Researcher: The target is a putative mitogen-activated protein kinase kinase kinase 7-like protein from Sycon ciliatum.

Target sequence: MTRGVGTLRWKSPESVRGEHYNEKADIYSYGVVLWEIFTRQTPYGHLKRETDVEKAIENGHQLPIPPAMPYDYRHLVEACLRPKAANRPCFSDILHDLEVQQVNA

Starting binder: MSKSRFKRIIEAMRKKAKGSPKLRKILKSIERILRGSPKLQRLMSIALVAIIELDIDDPDELEKRLKRVLELAERMARRRR

Backbone model:
């Protein structure tokens, strides 16, 4: 089980603000996990203090997306990481996009 | 991405984890938590396939990534997605 400190870097902006809301927060965390896997880096790894990480997330600082990330994977990650929960896809949207991705692969 | 594809992905990951009881236990937990949820299986399969395709072979890195997938799976399953 992951420790509370270890989960901060995967929290959505609204979760950091104490606004824990809905499935869209899980979508954000999913996007961070996908980003982490591809880049093999710690999210906001250059920020050592938890308060700096909190501010970066709250301010909508985007995790850097390397140009080498394949287009469909990048699109998914970017959509999941939108700062406003309402602008993120729901799970059904993501599954639909995966079907399109399978066809184009 | 059917249940059969998810099981094939898990099996491929299990082969990658050969020789590590810790990694096998994590994979068993992921499979168990996602049983009965095709939607979550498809979502987590994207992460698992990325791990496989990037040839992440280092046991410590694999453990870290798979624990992350497990945590996410547990959280999403608890919300009954």
């Amino acid at each position: 089980m992951t420790r509370g400190v270890g989960t901060l870097r995967w929290k959505s902006p609204e979760s950091v603000r104490g606004e824990h809301y809905n499935e869209k927060a899980d979508i954000y965390s999913y996007g961070v996990v996908l980003w982490e896997i591809f880049t093999r880096q710690t999210p906001y790894g250059h920020l050592k203090r938890e308060t700096d990480v909190e501010k970066a997330i709250e301010n909508g600082h985007q995790l850097p997306i390397p140009p080498a990330m394949p287009y469909d994977y990048r699109h998914l990650v970017e959509a999941c990481l939108r700062p406003k929960a309402a602008n993120r896809p729901c799970f059904s949207d993501i599954l639909h996009d995966l079907e399109v991705q399978q066809v184009n692969a | 991405m059917s249940k059969s594809r998810f099981k094939r992905i898990i099996e491929a990951m299990r082969k990658k984890a050969k020789g590590s009881p810790k990694l096998r236990k994590i994979l068993k937990s992921i499979e168990r938590i996602l049983r009965g949820s095709p939607k979550l299986q498809r979502l987590m399969s994207i992460a698992l396939v990325a791990i496989i395709e990037l040839d992440i072979d280092d046991p410590d890195e694999l453990e870290k990534r798979l624990k992350r997938v497990l945590e996410l799976a547990e959280r999403m399953a608890r919300r009954r997605r």

Modeller: All structures and outcomes here are computed, not measured by experiment.

Researcher: The first mutant changes the binder's L to D at position 43 and E to L at 61. Does that improve binding, or is it a liability?

Modeller: It's a large predicted liability. In helix 3, L43 nestles against the target's Y30, F91, I94 and L95; D43 keeps only the F91 contact and a backbone hydrogen bond to Y30. In helix 4, L61 forfeits the salt bridge to the target's R40. Either that loss or a charge among greasy residues could be responsible.

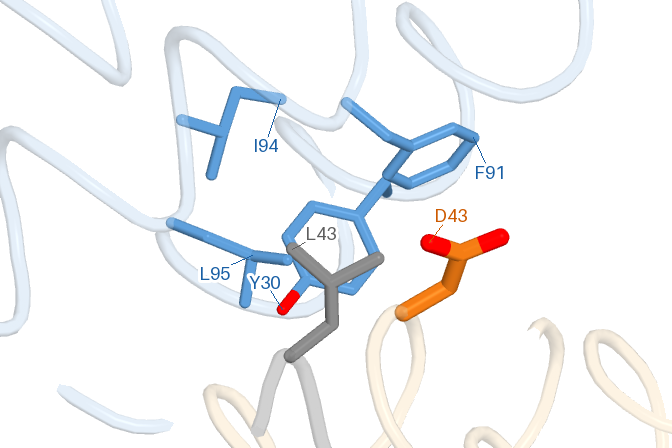
L to D at binder position 43 beside target Y30, F91, I94 and L95, with the old side chain gray, the new orange and the target's residues blue. Each close-up shows one of several predicted models, with close polar atoms joined by dashes; a bond that most other predictions lack is treated as absent in the text.

Researcher: How do V to I at position 69 and E to D at 71 look for binding?

Modeller: Promising: predicted binding improves, making this the best design so far. Neither helix 4 position had a steady target contact. D71 still has none, but the longer I69 grazes the target's V33 and I37, and the binder's R68 gains a hydrogen bond to the target's G6 backbone. A snugger fit may help, though neither edit is isolated.

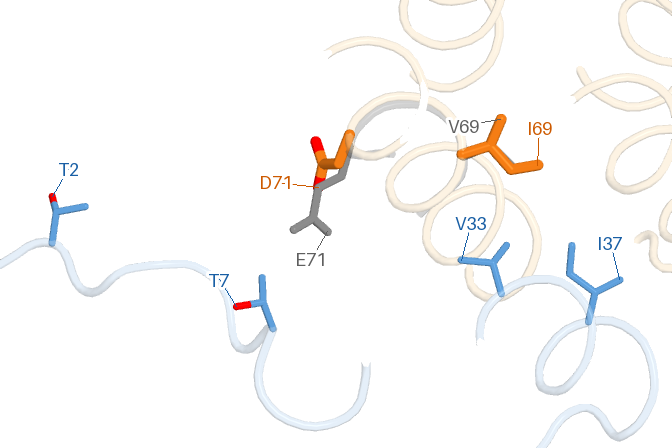
V to I at 69 and E to D at 71, with target T2, T7, V33 and I37.

Researcher: Assess whether M to R at position 44 with A to M at 50 is likely to gain or lose affinity.

Modeller: Likely to lose a great deal; no reliable bound arrangement is predicted. In helix 3, M44 only brushed the target's Y30, while A50 rested against its Y73. Added charge or crowding might be the cause, but there are no new contacts to judge by.

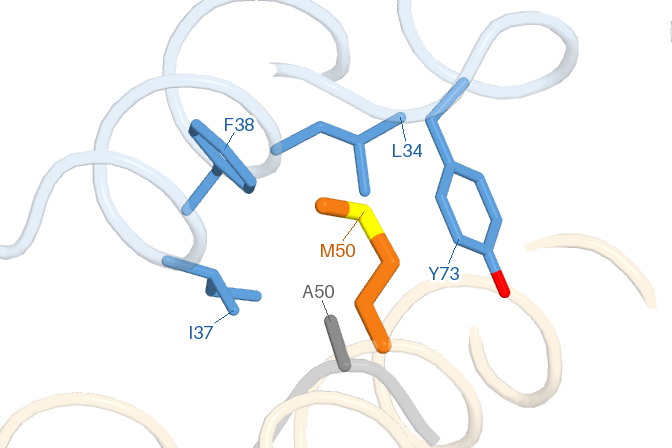
A to M at 50, with target L34, I37, F38 and Y73.

Researcher: Would one anticipate weaker binding from L to N at position 43 with R to F at 65?

Modeller: No, comparable binding is anticipated, so the best design so far stands. N43 loses its hydrophobic contacts but keeps the backbone bond to the target's Y30. F65, in helix 4, still lies against the target's E36 and I37, without the E36 salt bridge. New contacts from binder D71 and L72 to target V5 may compensate. Position 43 may tolerate a neutral polar group better than a charge.

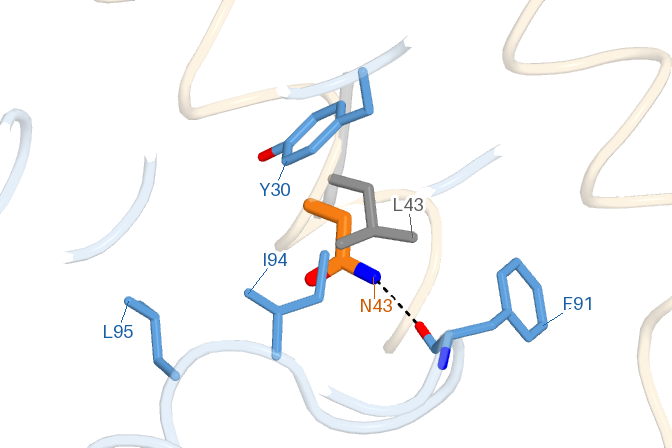
L to N at 43, with target Y30, F91, I94 and L95.

Researcher: With E to D at position 61 and R to Y at 68, does the binder hold on more tightly?

Modeller: Seemingly not; its predicted grip loosens sharply. The shorter D61 loses the salt bridge to the target's R40. Y68, in helix 4, still meets the target's W10 and V33 and adds E36, but loses the G6 backbone bond. Either polar loss could matter.

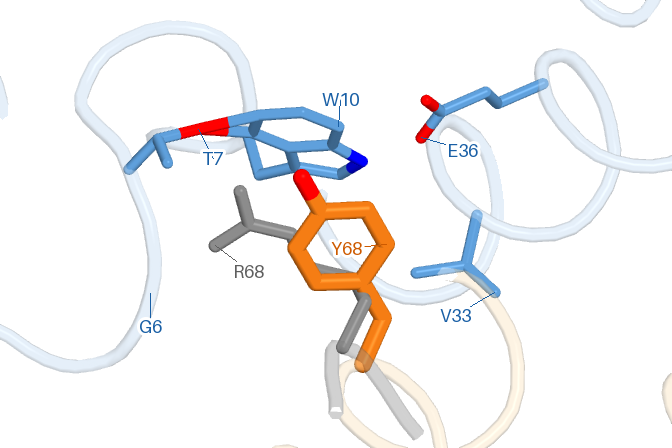
R to Y at 68, with target G6, T7, W10, V33 and E36.

Researcher: Do L to I at position 43 and I to V at 46 improve binding, or are they a liability?

Modeller: They improve predicted binding, and this becomes the best design so far, carrying I43, V46, I69 and D71. I43 keeps the leucine's contacts. V46, also in helix 3, still touches the target's L34, Y73 and L98 but no longer L76. With no added contacts to explain the gain, I can only suspect that the helix seats better.

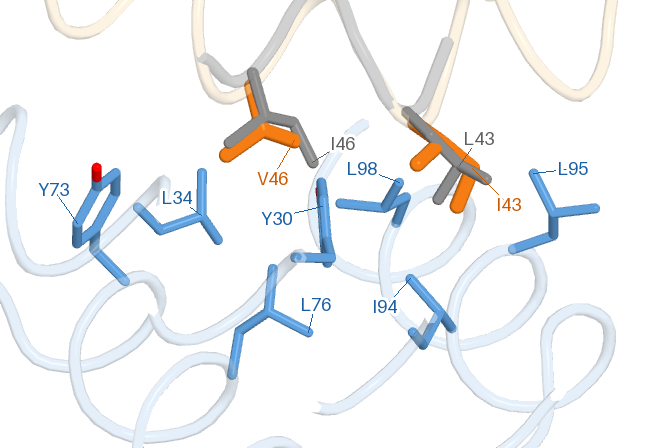
L to I at 43 and I to V at 46, with target Y30, L34, Y73, L76, I94, L95 and L98.

Researcher: How do L to M at position 54 and R to L at 65 look?

Modeller: Unremarkable, with predicted binding about unchanged, so neither is kept. M54, in helix 3, holds the target's F38 but releases I37. L65 stays against the target's E36 and I37 without arginine's salt bridge, which again looks dispensable.

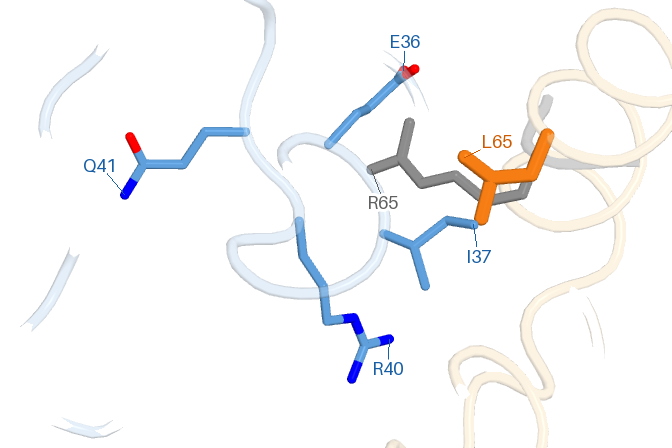
R to L at 65, with target E36, I37, R40 and Q41.

Researcher: Assess I to L at position 43 with L to M at 72: a gain or loss of affinity?

Modeller: Likely neither; affinity probably holds, and I43 and L72 stay. L43 makes the same contacts as isoleucine. M72, in helix 4, keeps the target's S29 and Y30 and also reaches V33. Both swaps preserve hydrophobic character and approximate size, which may be why little changes.

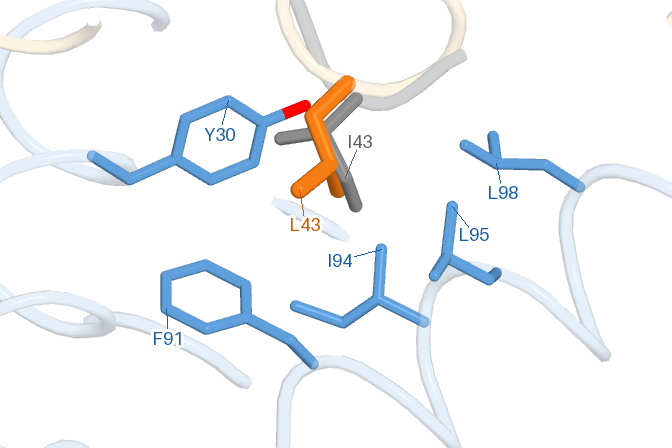
I to L at 43, with target Y30, F91, I94, L95 and L98.

Researcher: Would one anticipate V to I at position 46 with A to G at 47 to bind less well?

Modeller: Yes, weaker binding is anticipated. I46 meets the same target residues as valine, L34, Y73 and L98, and G47, like alanine, only skims L34 and I37. The contacts don't explain the drop. Glycine may destabilize helix 3, or isoleucine may fit less comfortably.

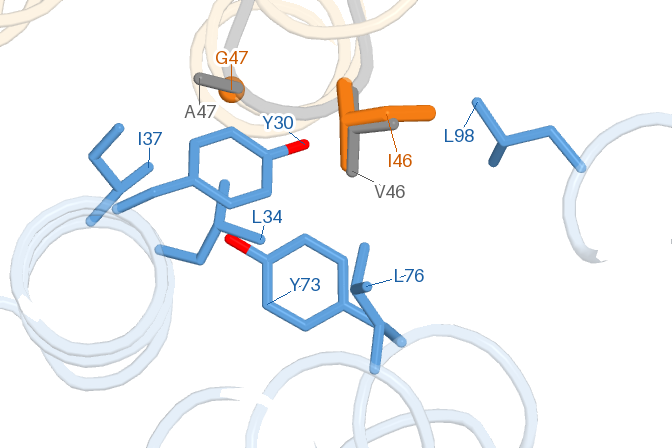
V to I at 46 and A to G at 47, with target Y30, L34, I37, Y73, L76 and L98.

Researcher: Does S to P at position 2 with R to L at 42 tighten the hold?

Modeller: Seemingly not; the predicted grip stays similar, and neither is adopted. P2, in the opening loop, gains a contact with the target's Q102. In helix 3, R42 touched the target's L95 and formed a salt bridge with E99; L42 lies against both and L98. Extra packing may offset the lost charge pair.

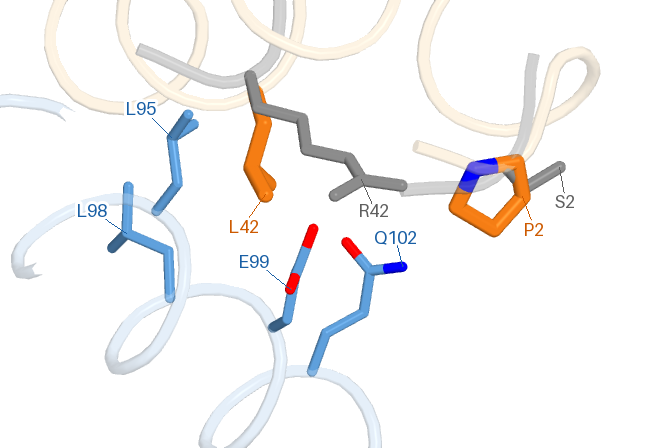
S to P at 2 and R to L at 42, with target L95, L98, E99 and Q102.

Researcher: Are K to N at position 39 and R to Q at 81 an improvement or a liability?

Modeller: Neither; they're predicted to be neutral and are set aside. N39, in helix 3, keeps lysine's contact with the target's L95 and adds F91. At the binder's tail, Q81 drops a faint contact with the target's E23. Neither positive charge seems essential.

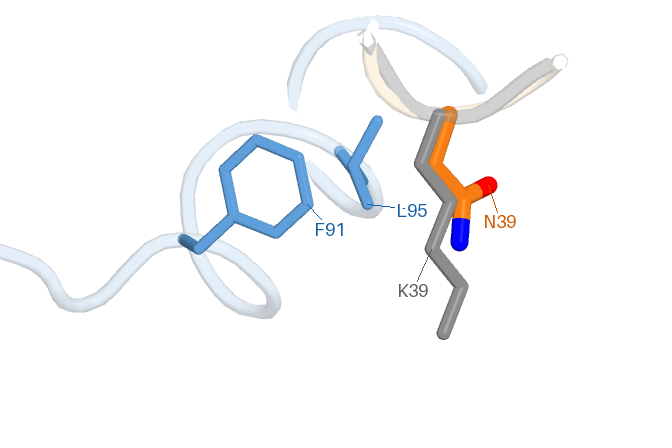
K to N at 39, with target F91 and L95.

Researcher: How do K to R at position 15 and R to G at 75 look?

Modeller: Unremarkable: predicted binding is much the same, so the design stays put. Position 15, in helix 1, has no steady target contact either way. G75, in helix 4, gives up a salt bridge to the target's D26, suggesting that this pair contributes little.

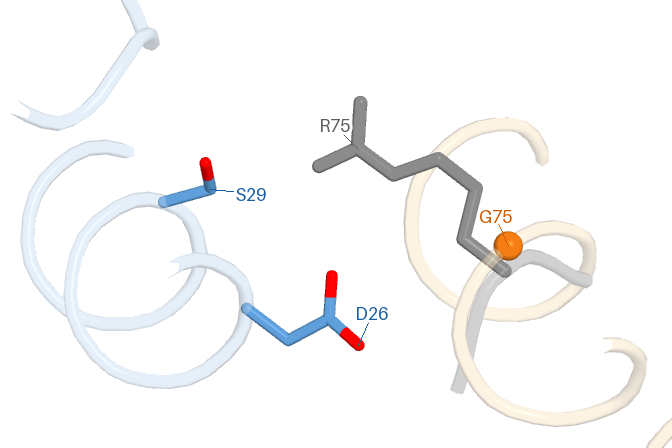
R to G at 75, with target D26 and S29.

Researcher: Assess whether I to L at position 56 with L to V at 72 gains or loses affinity.

Modeller: Likely neither, and the best design so far is unchanged. The binder's loop residue 56 still leans on the target's R40, and V72 still meets its S29 and Y30. A somewhat smaller hydrophobic side chain apparently suffices at 72.

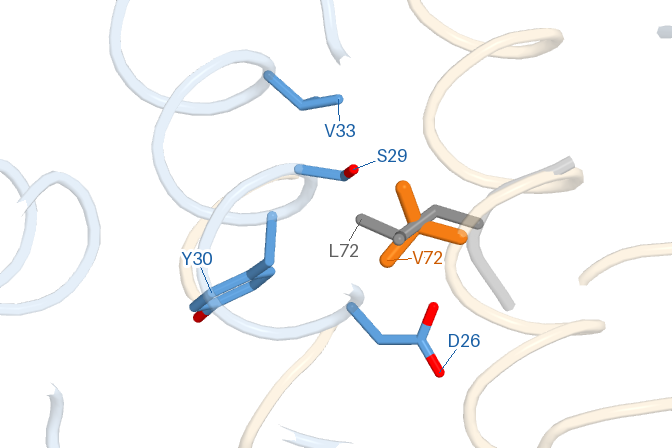
L to V at 72, with target D26, S29, Y30 and V33.

Researcher: Would one anticipate weaker binding from E to D at position 61 with R to L at 68?

Modeller: Yes, much weaker binding is anticipated. This time D61 keeps the salt bridge to the target's R40, so a broken bridge cannot explain every loss involving 61. L68 touches the target's W10, V33 and E36 but loses the G6 bond. Binder I51 and L54 slip off target I37, and binder R65 ends up near the like-charged R40 of the target. Both replacements at 68 come with D61, so their effects remain entangled.

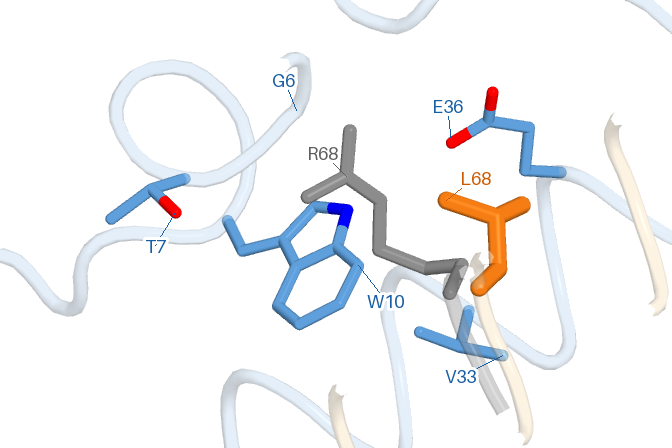
R to L at 68, with target G6, T7, W10, V33 and E36.

Researcher: With A to W at position 50 and L to W at 72, does the binder hold on more tightly?

Modeller: Seemingly not; its predicted grip loosens greatly. W50 extends from the target's Y73 to L34, F38 and V77, while W72 adds F91 and hydrogen bonds to S29 and the D26 backbone. But binder V46 leaves target L34 and Y73, and binder E61 loses its bridge to target R40. The bulky rings may wedge the helices out of place.

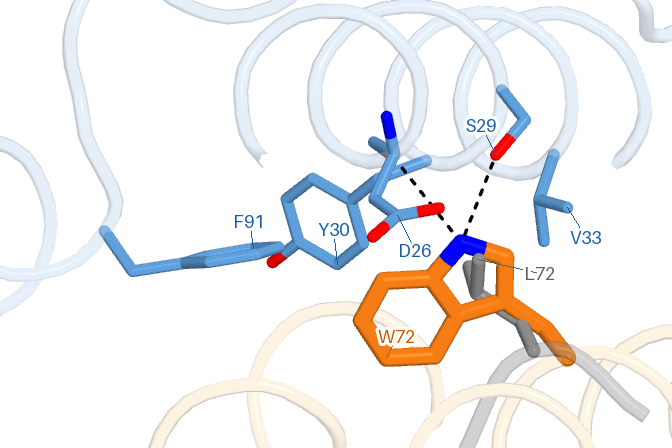
L to W at 72, with target D26, S29, Y30, V33 and F91.

Researcher: Does I to L at position 43 with R to L at 65 help binding or hurt it?

Modeller: Neither; it's predicted to be neutral and isn't carried forward. L43 preserves isoleucine's contacts. L65 keeps its packing but loses the bridge to the target's E36, which pairs with the binder's R68 instead, perhaps making up the difference.

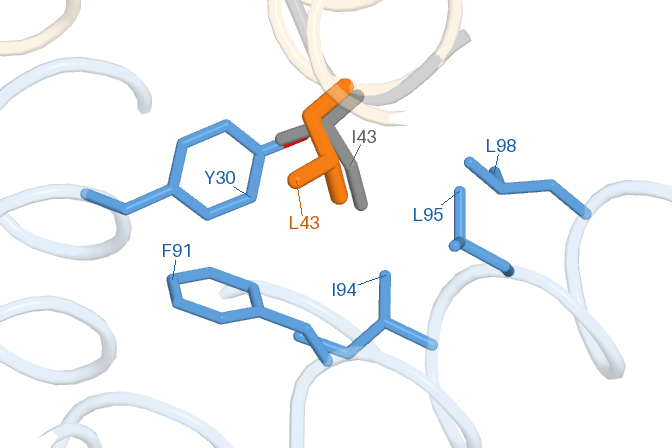
I to L at 43, with target Y30, F91, I94, L95 and L98.

Researcher: How do L to N at position 54 and R to Y at 79 look?

Modeller: Unremarkable, with predicted binding about level. N54 keeps the target's F38, loses I37 and makes a backbone hydrogen bond to R40. Binder A50 and I56 pick up target I37, possibly covering the loss. Near the end of helix 4, Y79 touches the target's D26 where arginine touched Y21.

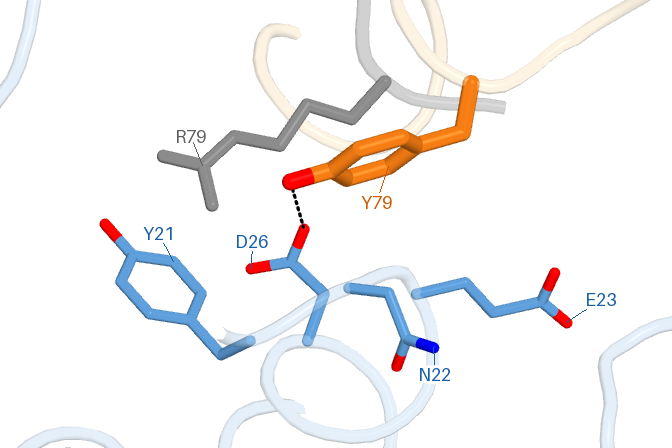
R to Y at 79, with target Y21, N22, E23 and D26.

Researcher: Which design is best overall, and what does this target want?

Modeller: The one with I43, V46, I69 and D71, which is predicted to bind better than the start.

Final binder: MSKSRFKRIIEAMRKKAKGSPKLRKILKSIERILRGSPKLQRIMSVALVAIIELDIDDPDELEKRLKRILDLAERMARRRR

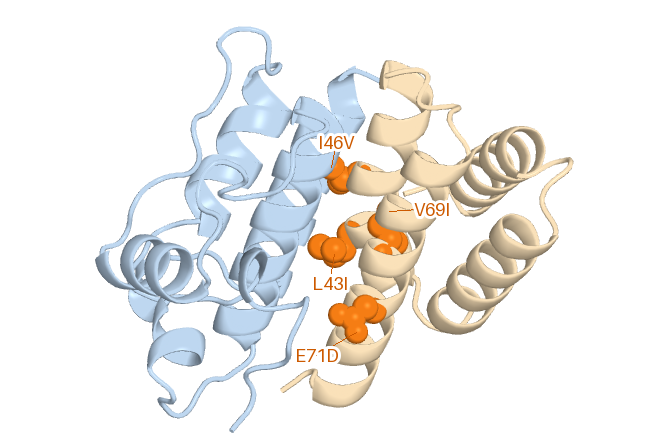
The whole final complex, target pale blue and binder pale orange, with side chains that differ from the start as orange spheres.

The predictions favor modest hydrophobic side chains along binder helices 3 and 4: isoleucine or leucine at 43 against the target's Y30, F91, I94 and L95; valine at 46 against L34, Y73 and L98; alanine at 50 against Y73; and leucine, methionine or valine at 72 against S29 and Y30. They also favor keeping the I69 and D71 pair, E61 opposite the target's R40, and R68 reaching its G6 backbone. The salt bridges from binder positions 42, 65 and 75 appear replaceable.

Because the edits come in pairs, the cautions are inferences: avoid negative charge at 43, arginine at 44, glycine at 47, bulk at 50, tryptophan at 72, and replacing E61 or R68. On this target, the predictions favor a close fit over simply adding contacts.